Engineer: This site on cystatin cpi-1 from Brugia malayi sets a glutamate-rich helix beside hydrophobic strands and loops, so a binder must accommodate both charge and nonpolar surface.

The target sequence is: REIRLSRATYNEDDEEIQEVAEKAMEQVNDQTRYRNLYKLVRVISAQTQVVAGIKYYLTILAAPTTCRKGAVGMNPMKCTIDSSKPTKQFKIEVWSAPWQNTFKVTLT

The starting nanobody, numbered sequentially rather than by an antibody scheme, is: QLQLVESGGGLVQAGGSLRLSCTASGSGYNMGWFRQGPGKEREFVAYIFRSIGATYYADSVKGRFTISRDNAKNTLYLQMNSLKSEDTAVYYCAAGRIRDMGGYVWGKGTRVTVSS

Co-folded model of the target and the binder:
């Protein structure tokens, strides 16, 4: 049984929120059809909800890099932001239940 | 490197209580308790998130076990009440970060035996 609580505003600068947003970018890139890999710029706002785990509701700002998705030999850690292209906001929900190896990102 | 040391295990009669402790050599981790009973796979017992502090329990222990922590001491606790024979297991402390999901650091475990 799960006690469902209301969504609550949370500090977007908290280290856990930053880690969640950084990790979520893998699935954001997998679920979007942009040709270039995007990197997190910052978390704009964060809310949390206690479920079977934590559901994070994040508004994030991300920017395209010079790296193309799926490029042979591409190292995501060496990709740099392409300042000639606009940043984009994403609204995402992240469900994290680490004891069952769940980390699921949904673009909203 | 993170190290976890459990303590507080022992022999206790059914219906009794026991409190487990796990001292971590560092901070900044989500933490939890898992257990492995005789002939069984390691199973989830309880979990606490680092920042939000939300707690979660396996159905088999809800209402009987309470997870808590003292951040000043880097210590995780498991208060176990109304113990049953099926609670007999080696209890493991686990610590991890969101970015390292699936990459738990584990303690060596502490044995709990519940006798009838």
């Amino acid at each position: 049984r799960e006690i469902r609580l209301s969504r609550a505003t949370y500090n977007e600068d908290d280290e856990e929120i930053q880690e969640v947003a950084e990790k979520a970018m893998e699935q954001v890139n997998d679920q979007t059809r942009y040709r270039n890999l995007y990197k997190l710029v910052r978390v704009i706002s964060a809310q949390t909800q206690v479920v079977a785990g934590i559901k994070y509701y994040l508004t994030i700002l991300a920017a395209p890099t010079t790296c193309r998705k799926g490029a042979v030999g591409m190292n995501p850690m060496k990709c740099t932001i392409d300042s000639s292209k606009p940043t984009k906001q994403f609204k995402i929900e992240v469900w994290s239940a680490p004891w069952q190896n769940t980390f699921k990102v949904t673009l909203t | 490197q993170l190290q976890l040391v459990e303590s507080g295990g022992g022999l206790v009669q059914a219906g009794g209580s026991l409190r487990l402790s796990c001292t971590a050599s560092g901070s900044g981790y989500n933490m939890g308790w898992f257990r492995q009973g005789p002939g069984k796979e390691r199973e989830f017992v309880a979990y606490i998130f680092r920042s939000i502090g939300a707690t979660y329990y396996a159905d088999s222990v809800k209402g009987r076990f309470t997870i808590s922590r003292d951040n000043a001491k880097n210590t995780l606790y498991l208060q176990m009440n109304s113990l049953k024979s099926e609670d007999t297991a080696v209890y493991y402390c686990a610590a991890g970060r969101i970015r390292d999901m699936g990459g738990y650091v584990w303690g060596k475990g502490t044995r709990v035996t519940v006798s009838s």

Analyst: All structures here, and all verdicts on whether binding rises, falls or holds, are computed rather than measured.

Engineer: Binder G96, early in CDR3, has no steady target contact. Is the G96L variant predicted to bind less or more avidly than the starting design?

Analyst: Slightly more avidly, so it becomes the working design. Leucine grazes target P98, probably adding a little nonpolar contact that glycine cannot supply.

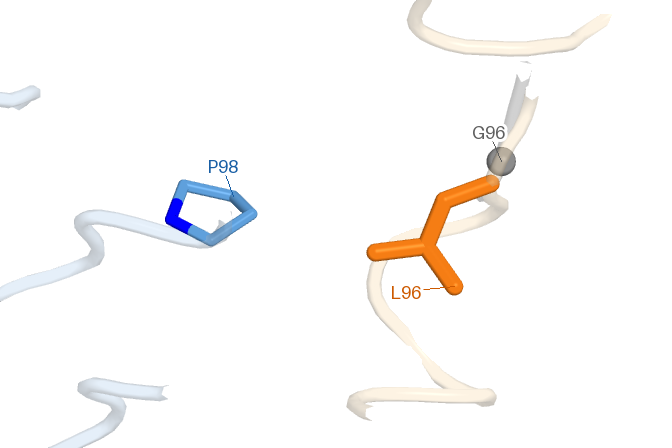
G96L is shown with target P98, the old residue in gray, the new in orange and the target in blue. Here and below, any dashes link polar atoms that lie close in one sampled model; a bond that most other predictions lack is treated as absent in the text.

Engineer: Binder M101, in CDR3, brushes target K23. True or false: the M101I variant is predicted to bind less tightly than the working design.

Analyst: True, so methionine stays. Isoleucine has no steady target contact, and packing increases elsewhere, so the contacts do not readily explain the drop.

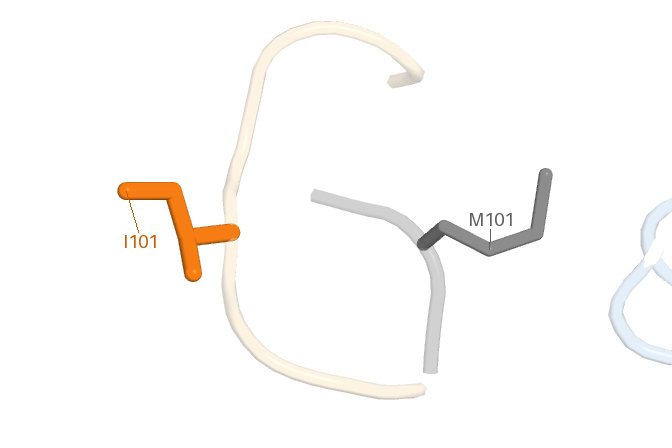
M101I is shown with the old binder overlaid on the new pose and no target residue close enough to draw.

Engineer: Comment on whether M101D, replacing the same methionine near K23, favours or disfavours predicted binding.

Analyst: It does neither and is not kept. Aspartate forms a salt bridge with target K23 but sits near target E26, so attraction and repulsion may cancel.

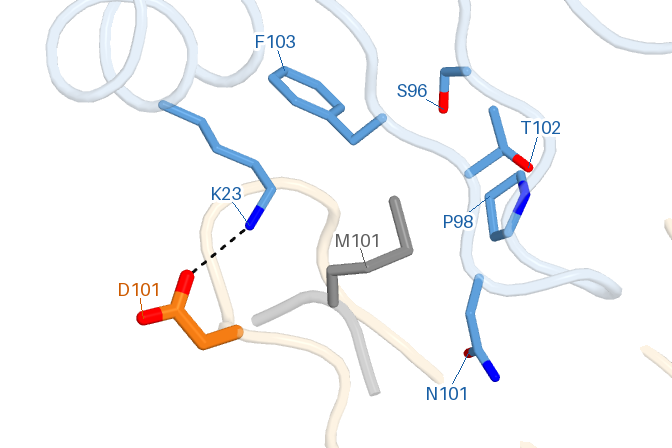
M101D is shown with target residues including K23, P98 and F103.

Engineer: Binder Y104, late in CDR3, lightly touches target P98 and W99. Categorise Y104P by prediction: affinity-enhancing, affinity-reducing or affinity-neutral.

Analyst: Affinity-reducing in the model, so tyrosine stays. Proline makes no steady contact, and two hydrogen bonds elsewhere give way to others. It removes the aromatic ring and may also distort the loop.

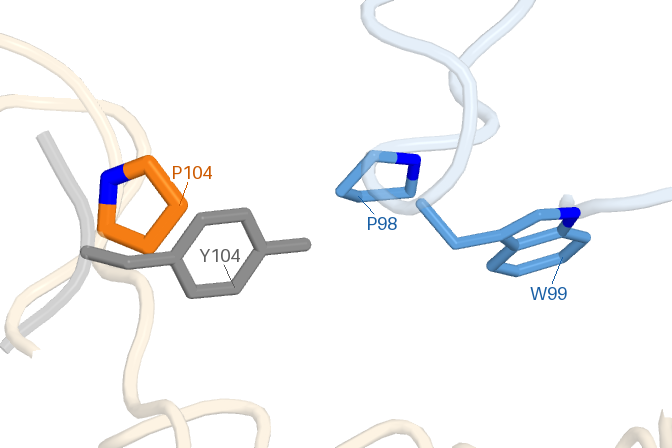
Y104P is shown with target P98 and W99.

Engineer: Binder S51, in CDR2, hydrogen-bonds to target D14, makes backbone hydrogen bonds to Y10 and E16, and rests against E16. True or false: S51M makes a weaker predicted binder.

Analyst: True, slightly, so serine stays. Methionine keeps the backbone bond to Y10 and lies against Y10, I17 and T48. That packing apparently does not repay the lost bonds to D14 and E16.

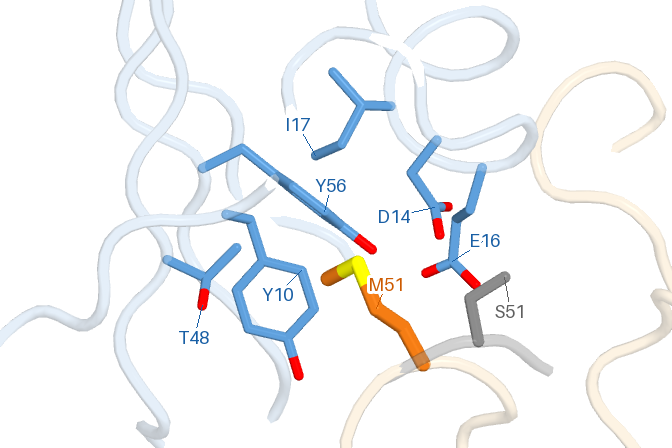
S51M is shown with target residues including Y10, D14, E16 and I17.

Engineer: Binder M101 still grazes target K23. Is the M101S variant expected to bind less or more avidly than the working design?

Analyst: About equally, and it is not kept. Serine has no steady target contact, which suggests that methionine's light touch contributes little.

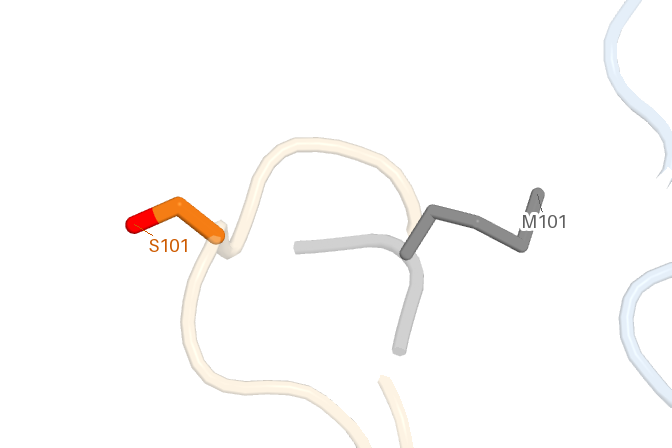
M101S is shown with the old binder overlaid on the new pose and no target residue within drawing range.

Engineer: Binder L96 just reaches target P98. True or false: the L96T variant is predicted to bind less tightly.

Analyst: True, by a slight margin, so leucine stays. Threonine, like the original glycine, has no steady contact, suggesting that reaching P98 takes a longer side chain.

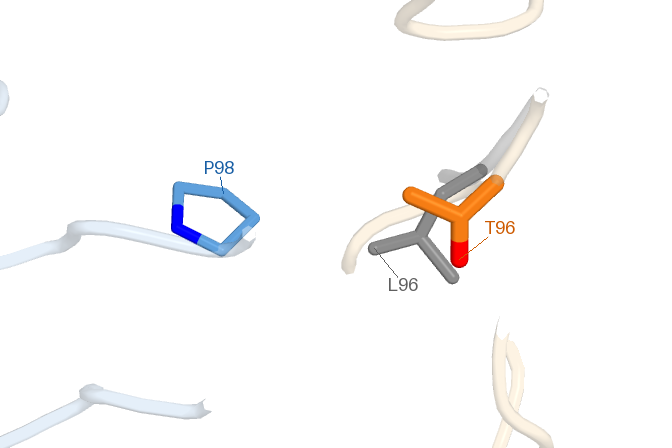
L96T is shown with target P98.

Engineer: Binder R50, in CDR2, lies against target E15 and forms a salt bridge with E19. Comment on whether R50Y favours or disfavours predicted binding.

Analyst: It disfavours it, so arginine stays. The variant cannot be placed reliably, leaving its contacts unknown. Losing a positive charge beside the acidic helix is a plausible cause.

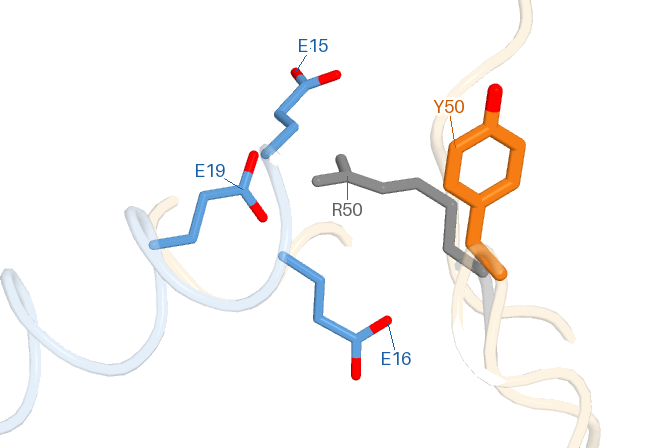
R50Y is shown with target E15, E16 and E19.

Engineer: Binder F49, in CDR2, sits against target I54, P98 and W99. Categorise the predicted effect of F49Y on affinity: enhancing, reducing or neutral.

Analyst: Neutral, and it is not kept. Tyrosine retains that packing, adds G53, and hydrogen-bonds to the backbone of target I54 and S96. Binder S51 loses its backbone bond to target Y10, perhaps offsetting the gains.

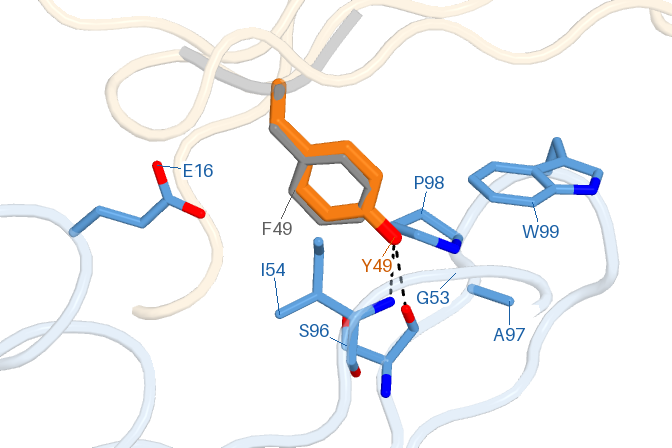
F49Y is shown with target residues including I54, S96, P98 and W99.

Engineer: Binder Y104 still only skims target P98 and W99. True or false: Y104F makes a weaker predicted binder.

Analyst: False; it is predicted to be slightly stronger, and the substitution joins G96L in the working design. Phenylalanine settles against P98, while binder R99 gains a salt bridge with target E19. Without its hydroxyl, the ring may suit this nonpolar loop better.

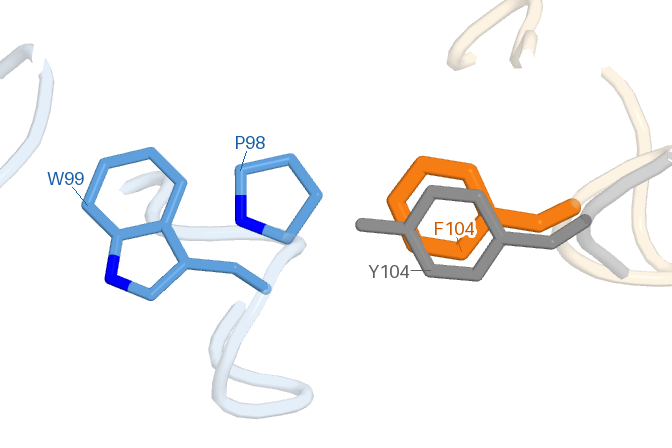
Y104F is shown with target P98 and W99.

Engineer: Binder M101 now brushes target K23 and E26. On this background, is M101I predicted to bind less or more avidly?

Analyst: About equally, so methionine stays. Isoleucine again makes no steady contact. Its earlier penalty does not recur, and the contacts do not say why.

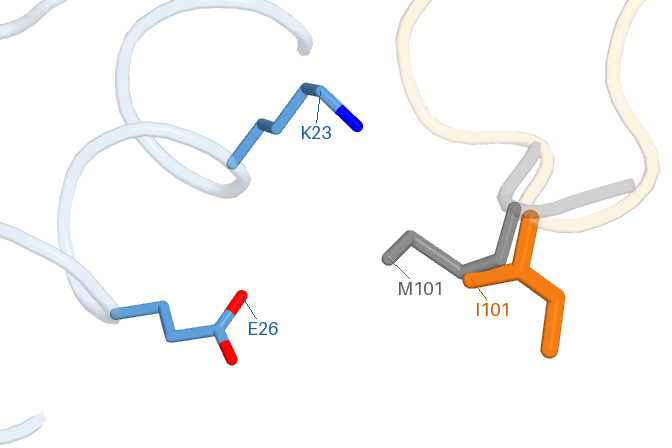
M101I is shown with target K23 and E26.

Engineer: Binder R99, in CDR3, rests on target E19 and forms salt bridges with E19 and E22. True or false: the R99H variant is predicted to bind less tightly.

Analyst: False; modelled binding is roughly equal, and arginine stays. Histidine keeps the E19 packing without either bridge. Those bridges may be worth little, or new packing by binder I52 and I98 may compensate.

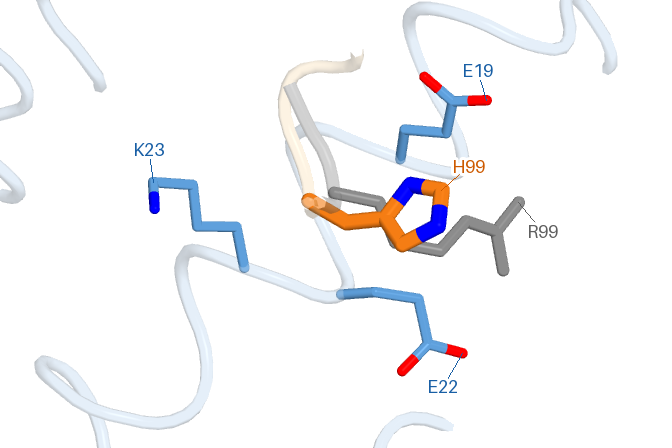
R99H is shown with target E19, E22 and K23.

Engineer: Binder A54, in CDR2, is in light contact with target V50 and I54. Comment on whether A54V favours or disfavours predicted binding.

Analyst: It does neither, so alanine stays. Valine fits more closely against both strand residues, but binder F49 loses target G53 and P98 as contacts shift around E16. One contact seems to be traded for another.

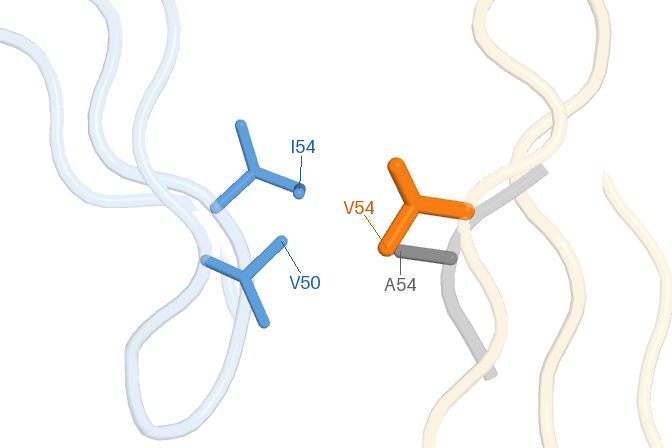
A54V is shown with target V50 and I54.

Engineer: Binder R97, in CDR3, scarcely meets target E19. Categorise R97K by predicted affinity: enhancing, reducing or neutral.

Analyst: Neutral, and it is not kept. Lysine offers the same charge and the same marginal contact, which probably explains the tie despite shifts elsewhere.

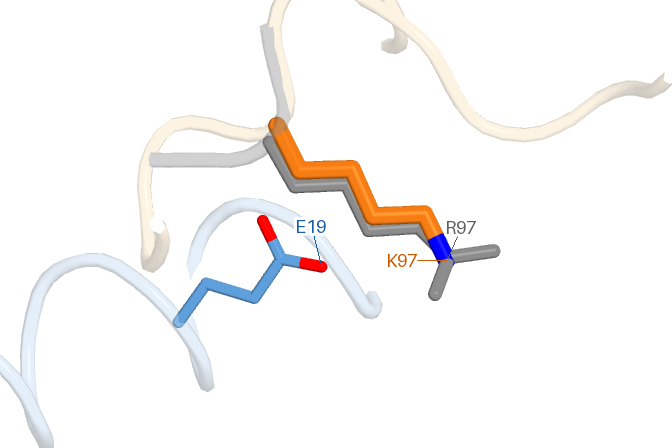
R97K is shown with target E19.

Engineer: M101Q replaces the binder methionine that skims target K23 and E26. True or false: it makes a weaker predicted binder.

Analyst: False; computed binding barely shifts, and methionine stays. Glutamine finds no steady partner, again suggesting a peripheral position.

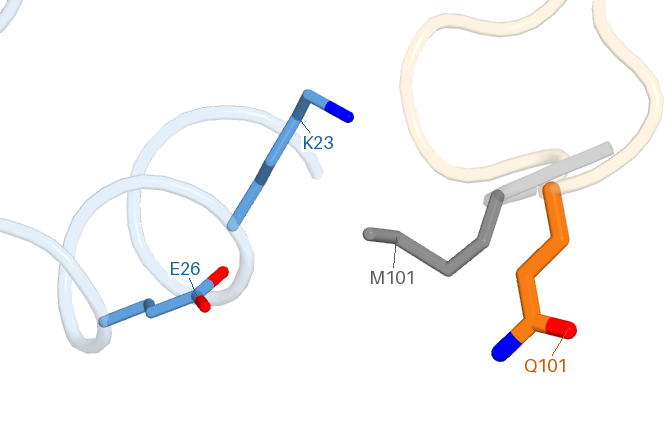
M101Q is shown with target K23 and E26.

Engineer: Binder F49 now lies against target G53, I54, P98 and W99. Is the F49Q variant predicted to bind less or more avidly than the working design?

Analyst: More avidly, and the substitution is carried forward. Glutamine keeps the I54 contact and both touches and hydrogen-bonds to target E16. Binder I98 gains packing against target E19, though binder S51 loses its backbone bonds and its E16 contact. An amide may suit this border between acidic and nonpolar surfaces better than either aromatic ring.

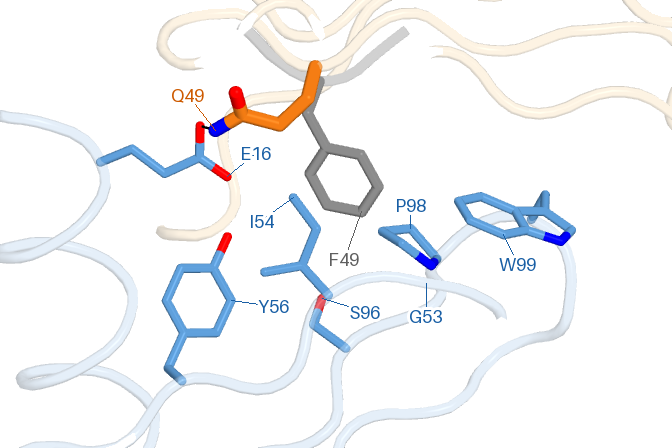
F49Q is shown with target residues including E16, I54, P98 and W99.

Engineer: Binder R50 now rests against target E15 and E16, with salt bridges to E15 and E19. True or false: the R50K variant is predicted to bind less tightly.

Analyst: False; modelled binding is roughly equal, and arginine stays. Lysine forms salt bridges with all three glutamates. Set beside the tyrosine result, this suggests that positive charge matters more than arginine's shape.

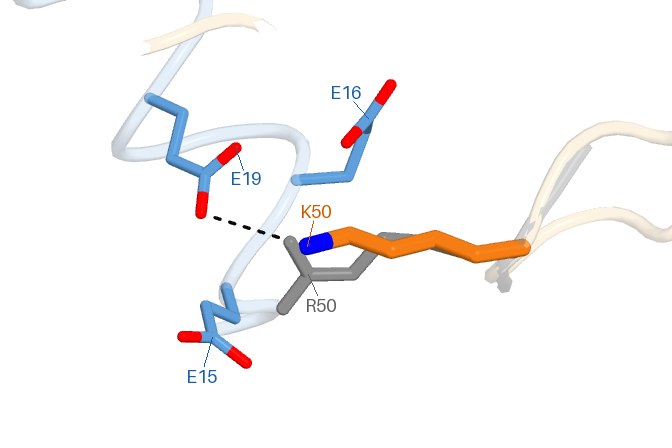
R50K is shown with target E15, E16 and E19.

Engineer: Binder I98, in CDR3, nestles against target E19, V20 and K23 and makes a backbone hydrogen bond to E19. Comment on whether I98S favours or disfavours predicted binding.

Analyst: It disfavours it, so isoleucine stays. Serine keeps only the backbone bond, and binder R99 loses its bridge to target E22. New hydrogen bonds elsewhere apparently cannot replace nonpolar packing against the helix.

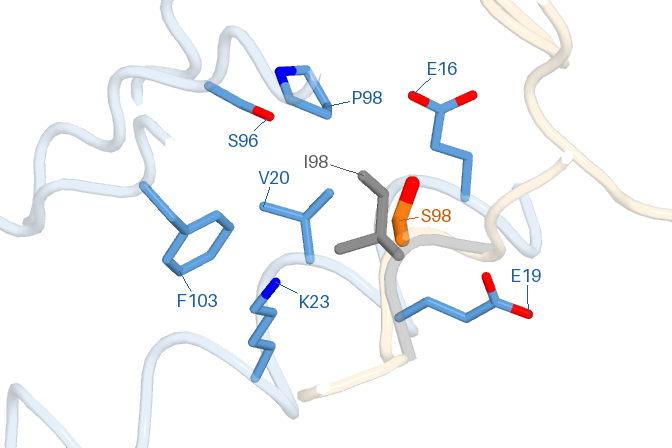
I98S is shown with target residues including E19, V20 and K23.

Engineer: Which design comes out best overall?

Analyst: G96L/Y104F/F49Q, which is predicted to bind far better than the starting design, with moderate confidence in the modelled interface.

Its sequence is: QLQLVESGGGLVQAGGSLRLSCTASGSGYNMGWFRQGPGKEREFVAYIQRSIGATYYADSVKGRFTISRDNAKNTLYLQMNSLKSEDTAVYYCAALRIRDMGGFVWGKGTRVTVSS

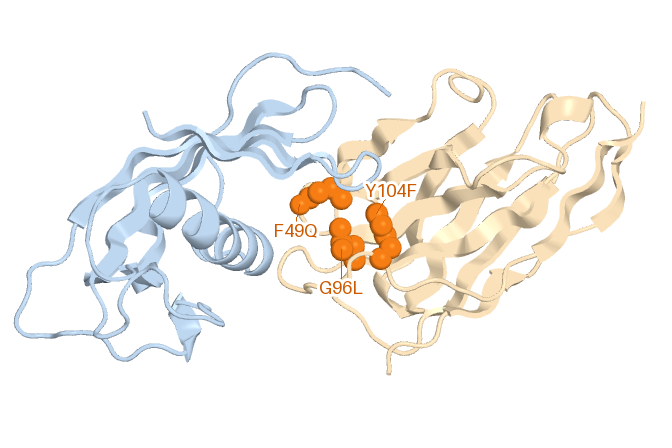
The final complex is shown with the target in pale blue, the binder in pale orange and the G96L/Y104F/F49Q side chains as orange spheres.

Engineer: What does this target want from a binder?

Analyst: Along the acidic helix, the predictions favour glutamine at binder position 49 to hydrogen-bond with target E16, arginine or lysine at 50, and hydrophobic isoleucine at 98. Serine at 51, bonded to target D14, is slightly preferred to methionine.

At the target's P98 and W99 loop, they favour nonpolar cover from binder L96 and F104. Binder F34, F44 and Y47 also meet that loop, and binder I52 and Y56 cover the strands, though no variant tests those five.

The tested substitutions at binder positions 54, 97 and 99 change little, and none at 101 helps. The predictions argue against tyrosine at 50, small polar side chains at 96 or 98, and proline at 104.